# Designing a minibinder for a winged helix-turn-helix protein

The target is a winged helix-turn-helix domain-containing protein from Gammaproteobacteria.

Target sequence: MLSMFEKLINEHGSSTILKERITLINDKYEILQTKLDLSEKENSQLKKDNEKLENKLKEYENQLSEQSNQIIKLPEIQISLLNVLFANTDGVDERLLAEKLNIDLGTLNYHTDKLLEKGLISHPGFIMGNSFTGESGSCEHYISKEGRKYLMEVVGT

Starting binder: SNPKEVRFAALLEETVRKVNRAGREGEPLSPEIQRMIIELMDIYVALLREGFSEAMVQNIKDFEDFKVYLLRQYGYDVPEEAERARQ

A model of the two together, with the target as the first chain:
Amino acid sequence: MLSMFEKLINEHGSSTILKERITLINDKYEILQTKLDLSEKENSQLKKDNEKLENKLKEYENQLSEQSNQIIKLPEIQISLLNVLFANTDGVDERLLAEKLNIDLGTLNYHTDKLLEKGLISHPGFIMGNSFTGESGSCEHYISKEGRKYLMEVVGT
Amino acid sequence: SNPKEVRFAALLEETVRKVNRAGREGEPLSPEIQRMIIELMDIYVALLREGFSEAMVQNIKDFEDFKVYLLRQYGYDVPEEAERARQ
Repeated sequence: MLSMFEKLINEHGSSTILKERITLINDKYEILQTKLDLSEKENSQLKKDNEKLENKLKEYENQLSEQSNQIIKLPEIQISLLNVLFANTDGVDERLLAEKLNIDLGTLNYHTDKLLEKGLISHPGFIMGNSFTGESGSCEHYISKEGRKYLMEVVGT
Repeated sequence: SNPKEVRFAALLEETVRKVNRAGREGEPLSPEIQRMIIELMDIYVALLREGFSEAMVQNIKDFEDFKVYLLRQYGYDVPEEAERARQ
């Protein structure tokens, strides 16, 4: 571009004033080129920073997915427990639940404690005793909204 | 029939229903439920001091079991909470 201006001046017998104006234009052009180069370097650096942030977001999304998968990997006995409670939304006596799962009450309480900590079952209820049968009061268990969601969305049906 | 016995039986049944509903819905023991438990404890103490009919034996046993349930499942110590409410 600048050489074209100089050629044009030489071809037309240019004056000293025209050469001075060309020099000023060249100075402004160089300043603009420097600003453009600095802007392009900044833009390139910002693109690299954005790419690093996007990769870091992918890593965080993978970590959250892995935490969700760890929550999803319930022992089979706890899944069986949730299925029994899902079929009996009004609650199941802990003694009957232990009998249905063929485990002792202590083992049942371990699993119900774990499920309660995860929020997959609701807080247990109280069952009053029966003087005719001699049964004392006991606890009953309920599936929570999150436990129903786990069965429907993660286990499937 | 003794009015305290009638009140105790009705209140116990209603309180257990409300506690079980709160548990199913994932809710804590509301102030209303806690007031009902404290009233049950006050009537229970009165029935033990004054005596109660044989018809009440099951209700008394059920409330004793219910106090243990509340301690185990909610960390709610009924005698302690009733005493705190009087202060």

All structures and outcomes here are computed predictions, and none has been tested experimentally.

## R24→Y + F66→W

Predicted binding after R24→Y + F66→W was greatly reduced. The binder's R24, in helix 1, had rested against target Y142, and its F66, in helix 3, against target F126. With the bulkier aromatics, the model could not place the binder reliably, and neither swap could be blamed alone. The starting design remained the parent sequence, the best so far and the basis for the next variant.

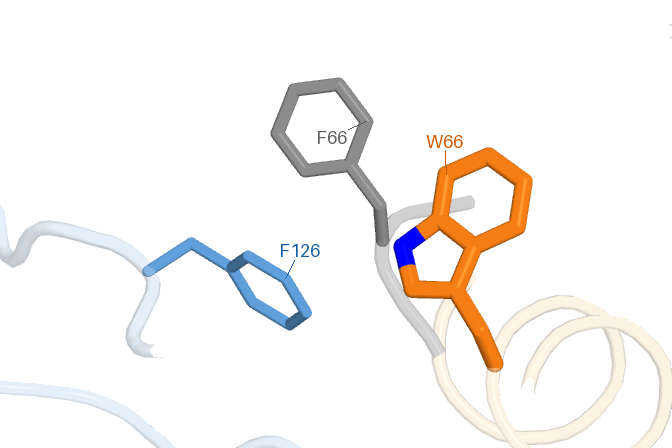
F66→W laid onto the parent's pose beside target F126, with the old side chain gray, the new one orange and target residues blue. In every panel, a dashed line is a polar contact in that particular model; only those that persist from model to model count as bonds in the text.

## Q58→N + Y69→F

Binding after Q58→N + Y69→F was predicted to be stronger. Both positions lie in helix 3. Q58 had hydrogen-bonded to the backbone of target S131, and the shorter N58 also touched and bonded to that serine. F69 gave up the tyrosine's hydrogen bond to the target P124 backbone but stayed against P124, G125, F126 and C139, suggesting that a plain ring suits this largely nonpolar patch. The pose also shifted, and the gain could not be divided between the swaps. Both were carried forward.

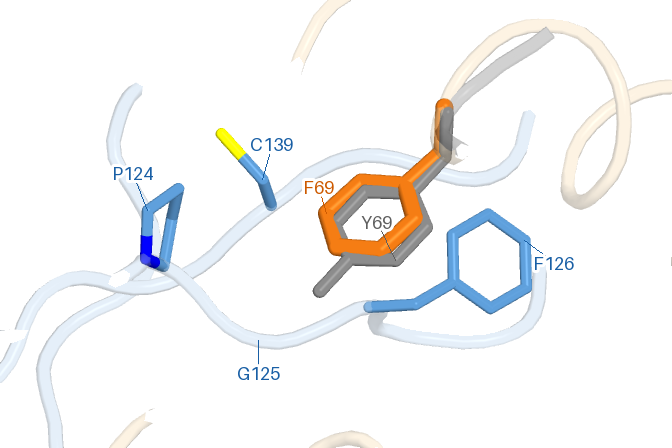
Y69→F with target P124, G125, F126 and C139.

## R24→F + Q73→H

With R24→F + Q73→H in place, the binder was predicted to underperform the parent sequence. R24 had touched target Y142 and bonded through its backbone to target S122, whereas F24 made no lasting contact. In helix 3, H73 preserved the glutamine's backbone hydrogen bond to target H123 and its contact with P124, making position 24 the likelier culprit. Elsewhere, binder N58 lost its bond to target S131, while binder R72 reached target N109 and formed a salt bridge with D113. Neither swap was kept.

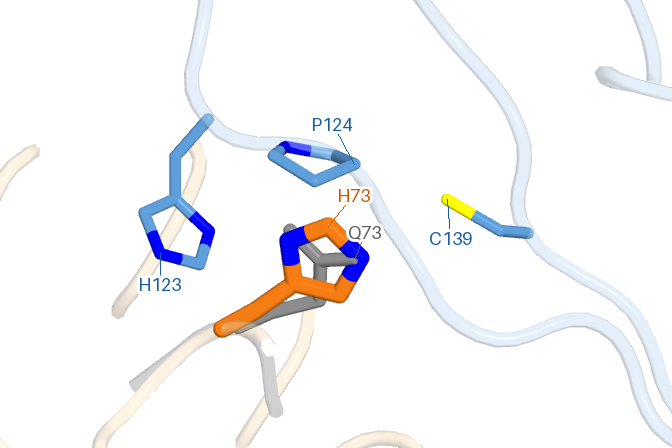
Q73→H with target H123, P124 and C139.

## N20→L + R24→M

Swapping in N20→L + R24→M left a much weaker predicted binder, with no dependable pose. N20, in helix 1, had lain against target G125 and hydrogen-bonded to the backbone of F126, both in a strand. Leucine's side chain cannot make that bond, and methionine lacks the charged tip of the arginine beside target Y142. Either loss could have mattered, and the pair was dropped.

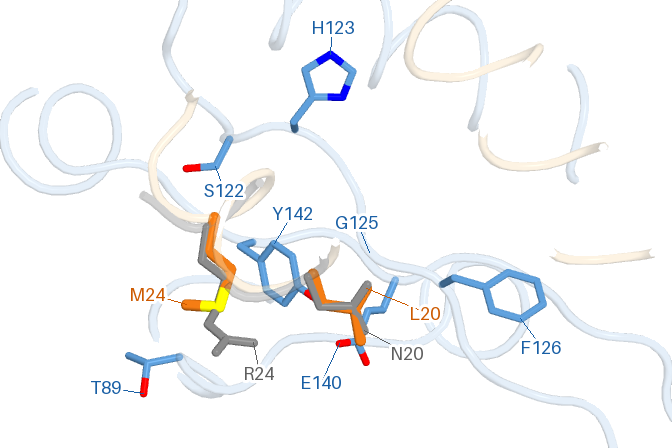
N20→L + R24→M laid onto the parent's pose near target S122, G125, F126 and Y142.

## G23→A

Relative to the parent sequence, G23→A barely altered the predicted association. G23, in helix 1, had shared a backbone-to-backbone hydrogen bond with target H123. A23 instead touched target H123 and Y142 and bonded through its backbone to S122, while binder R24 lost its own bond to S122. There seemed to be room for a methyl group but no net benefit, so glycine stayed.

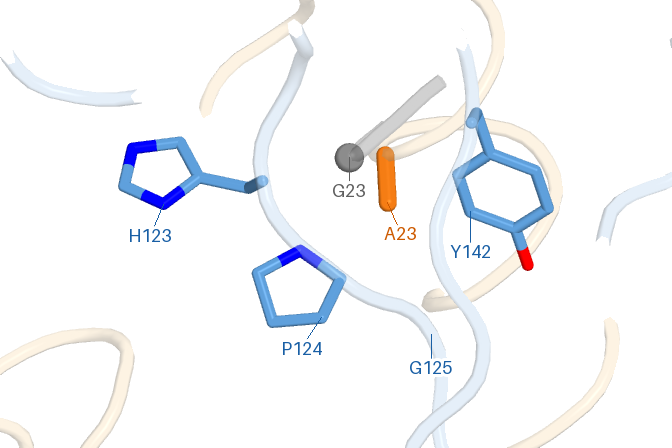
G23→A with target H123, P124, G125 and Y142.

## L12→T

Predicted binding after L12→T was essentially unchanged. L12, in helix 1, had leaned on target M128, which the smaller, more polar threonine only grazed. This hydrophobic contact therefore seemed to contribute little. The parent sequence kept its leucine.

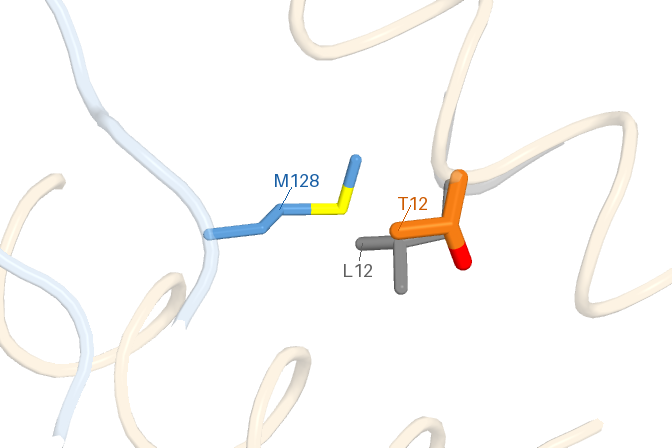
L12→T beside target M128.

## Y74→S

Binding after Y74→S was computed to be weaker. Y74, in helix 3, had lain against target H123, and serine made no persistent contact. The pose shifted, breaking hydrogen bonds from binder R24, D62 and Q73 to target S122, G129 and H123, respectively. Binder G23 gained backbone bonds to target S122 and H123, and R24 reached target D90, but these did not compensate. The ring probably helped seat the binder, and it was retained.

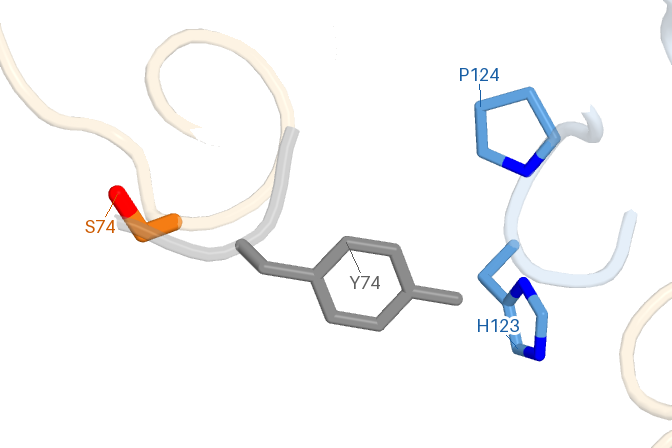
Y74→S with target H123 and P124.

## N20→W

With N20→W in place, the binder fell far short of the parent sequence in the prediction, and its position became uncertain. This variant isolated position 20. A large indole probably could not fit where asparagine had nestled against target G125 and bonded to the F126 backbone. N20 stayed.

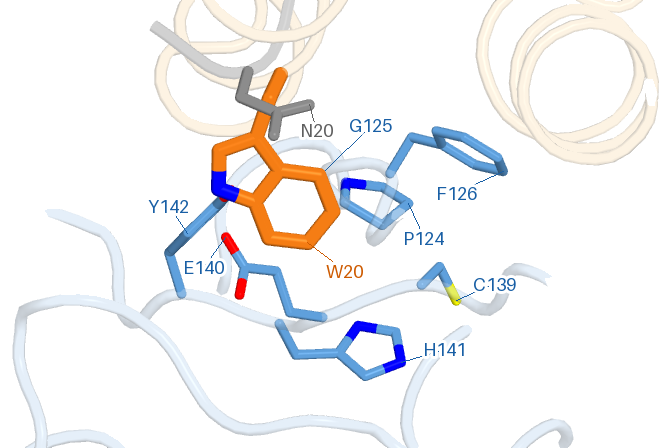
N20→W laid onto the parent's pose near target G125, F126, E140 and Y142.

## N20→T + F66→H

Swapping in N20→T + F66→H sharply weakened predicted binding and left no trustworthy pose. Threonine is polar, but may be too short to reproduce asparagine's bond to the target F126 backbone. Histidine offered a smaller, more polar ring where binder F66 had met the same target residue. Their effects could not be separated, and both were discarded.

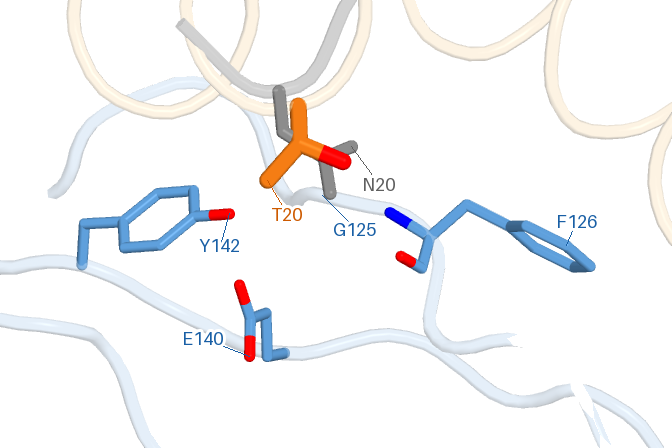
N20→T laid onto the parent's pose near target G125, F126, E140 and Y142.

## G23→Q + R72→K

Relative to the parent sequence, G23→Q + R72→K weakened the modelled association. Q23 replaced glycine's backbone bond to target H123 with contacts to H123 and P124 and a hydrogen bond to the P124 backbone. Meanwhile, binder Q73 lost its bond to H123, and Y74 lost touch with it. Neither arginine nor lysine at 72, in helix 3, engaged the target consistently, so the long glutamine may have crowded its neighbours. The pair was not kept.

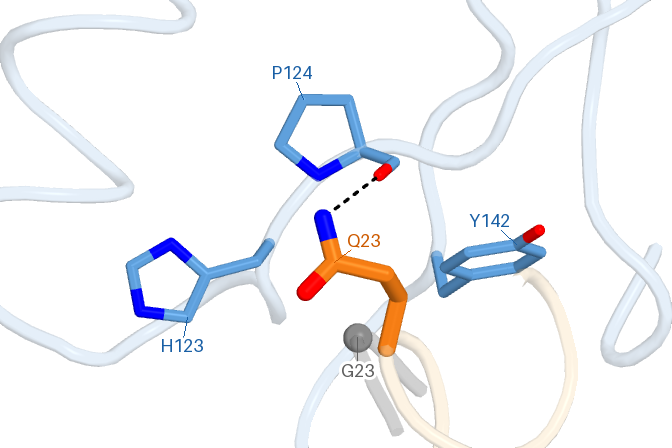
G23→Q with target H123, P124 and Y142.

## D62→H

Predicted binding after D62→H improved. D62, in helix 3, had touched target M128 and hydrogen-bonded to the backbone of G129. H62 lost that bond but lay against both loop residues. Elsewhere, the backbone bond to target S122 passed from binder R24 to G23, and R24 reached target D90. A mostly neutral side chain may suit this uncharged stretch of loop better than a carboxylate, which is costly to strip of water. H62 joined the parent sequence.

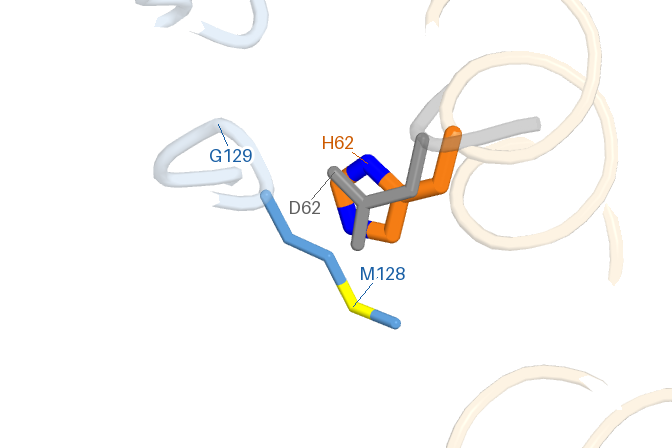
D62→H with target M128 and G129.

## N20→I

Binding after N20→I was predicted to be far weaker, and the model found no convincing placement. Isoleucine is much closer to asparagine in size than tryptophan is, so sheer bulk was unlikely to explain every loss here. The inference was that target G125 and F126 call for asparagine's unbranched base and hydrogen-bonding amide. N20 was retained.

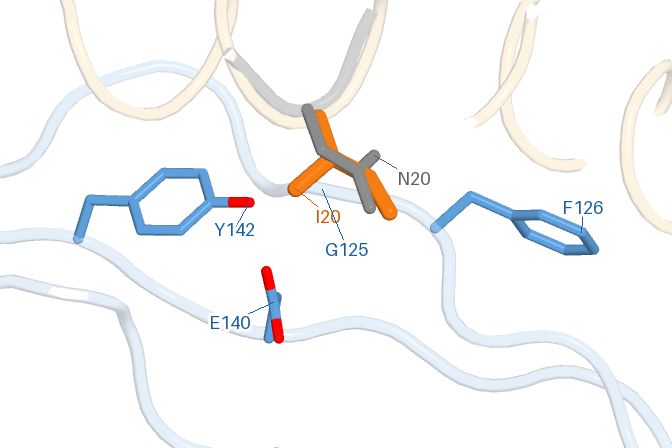
N20→I laid onto the parent's pose near target G125, F126, E140 and Y142.

## R24→A

With R24→A in place, the binder was computed to perform far below the parent sequence. R24 had spanned target D90 and Y142, whereas alanine kept Y142 but lost D90. A24 took over the backbone bond to target S122 from binder G23, and binder N20 gained contact with target F126. The large drop suggested that arginine's reach and positive charge mattered near the acidic D90. The swap was dropped.

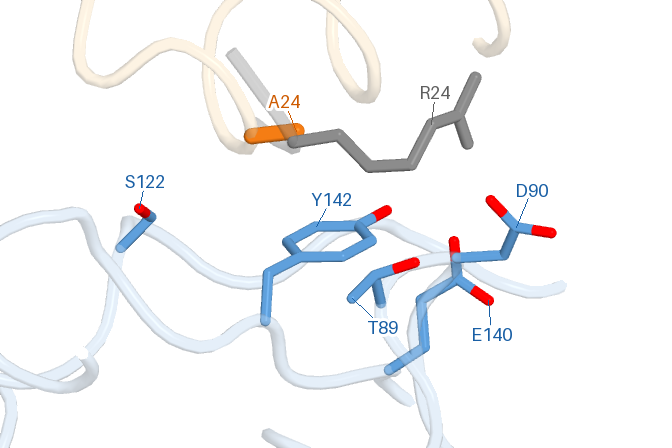
R24→A with target D90, S122, E140 and Y142.

## R24→N + F66→H

Swapping in R24→N + F66→H gave a much poorer predicted binder that could not be positioned with confidence. Asparagine is neutral and probably too short to span target D90 and Y142, while histidine again made the partner of target F126 more polar. Since changing R24 alone had already been costly, this said little about F66. Neither swap was adopted.

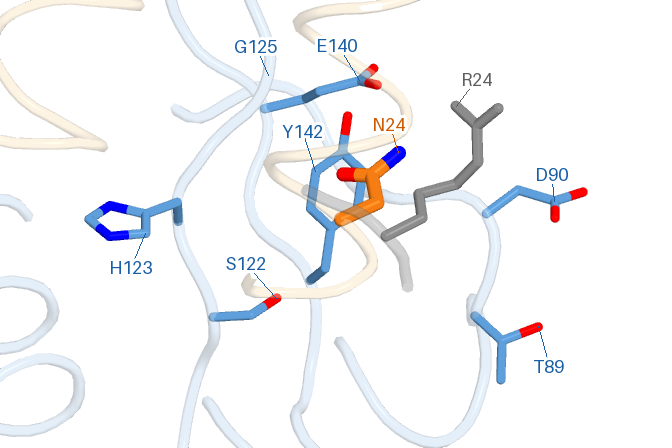
R24→N laid onto the parent's pose near target D90, S122, E140 and Y142.

## H62→N + Y74→F

Relative to the parent sequence, H62→N + Y74→F strengthened the predicted association. N62 kept histidine's contacts with target M128 and G129 and restored the hydrogen bond to the G129 backbone, without aspartate's charge. F74 stayed against target H123, suggesting that the hydroxyl was dispensable. Binder G23 and the loop residue E27 gained backbone bonds to H123 as Q73 lost its own, and binder N58 added a bond to the target S131 backbone. Neither swap could take sole credit, and both were carried forward.

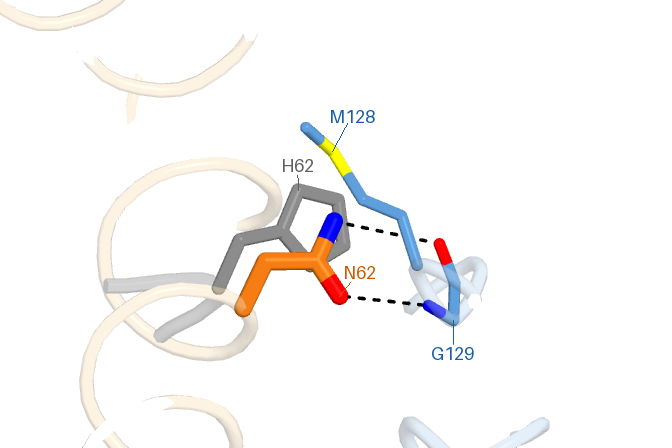
H62→N with target M128 and G129.

## R24→A

Predicted binding after R24→A in this new parent sequence was greatly reduced. R24 now formed a salt bridge with target E140 besides touching D90 and Y142, and alanine retained only Y142. Binder G23 and E27 also lost their backbone bonds to target H123. The arginine thus appeared both to engage an acidic patch and to steady its neighbours, so it stayed.

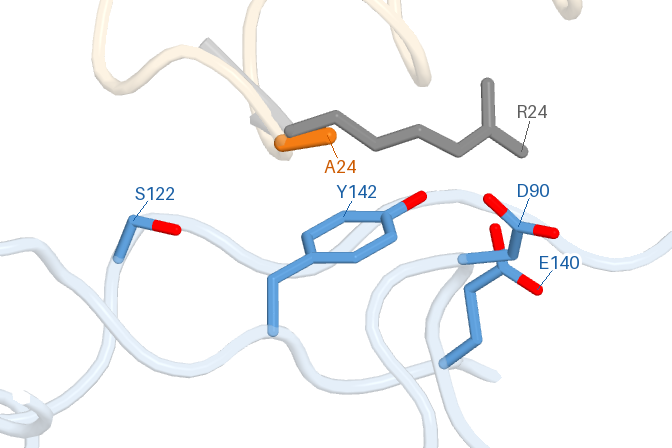
R24→A with target D90, S122, E140 and Y142.

## What the target wants from a binder

The best design differed from the start by Q58→N + D62→N + Y69→F + Y74→F. It had a confidently modelled interface and was predicted to bind far better.

Final binder: SNPKEVRFAALLEETVRKVNRAGREGEPLSPEIQRMIIELMDIYVALLREGFSEAMVNNIKNFEDFKVFLLRQFGYDVPEEAERARQ

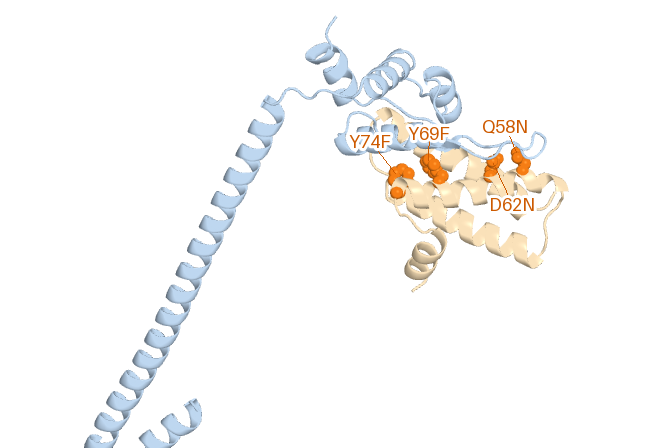
The final complex, with the target pale blue, the binder pale orange and the side chains that differ from the start as orange spheres.

In binder helix 1, the predictions favored N20, whose amide bonded to the target F126 backbone, and the long, positive R24 against target D90, E140 and Y142. Position 23 did best small, as glycine or alanine, beside target S122 and H123. L12 and the untested V16 both met target M128, though position 12 tolerated threonine.

In helix 3, they favored short, neutral amides at 58 and 62, facing the target loop from M128 to S131, and phenylalanines at 69, against target P124 to F126 and C139, and at 74, against H123. Those preferences came largely from paired swaps. Binder F66 and D65 flanked target F126, with D65 also bonding to the G137 backbone, but F66 was never changed alone and D65 never at all.

The predictions argued against replacing N20 or R24, removing the ring at 74 or keeping aspartate at 62 and, less certainly, against a long side chain at 23.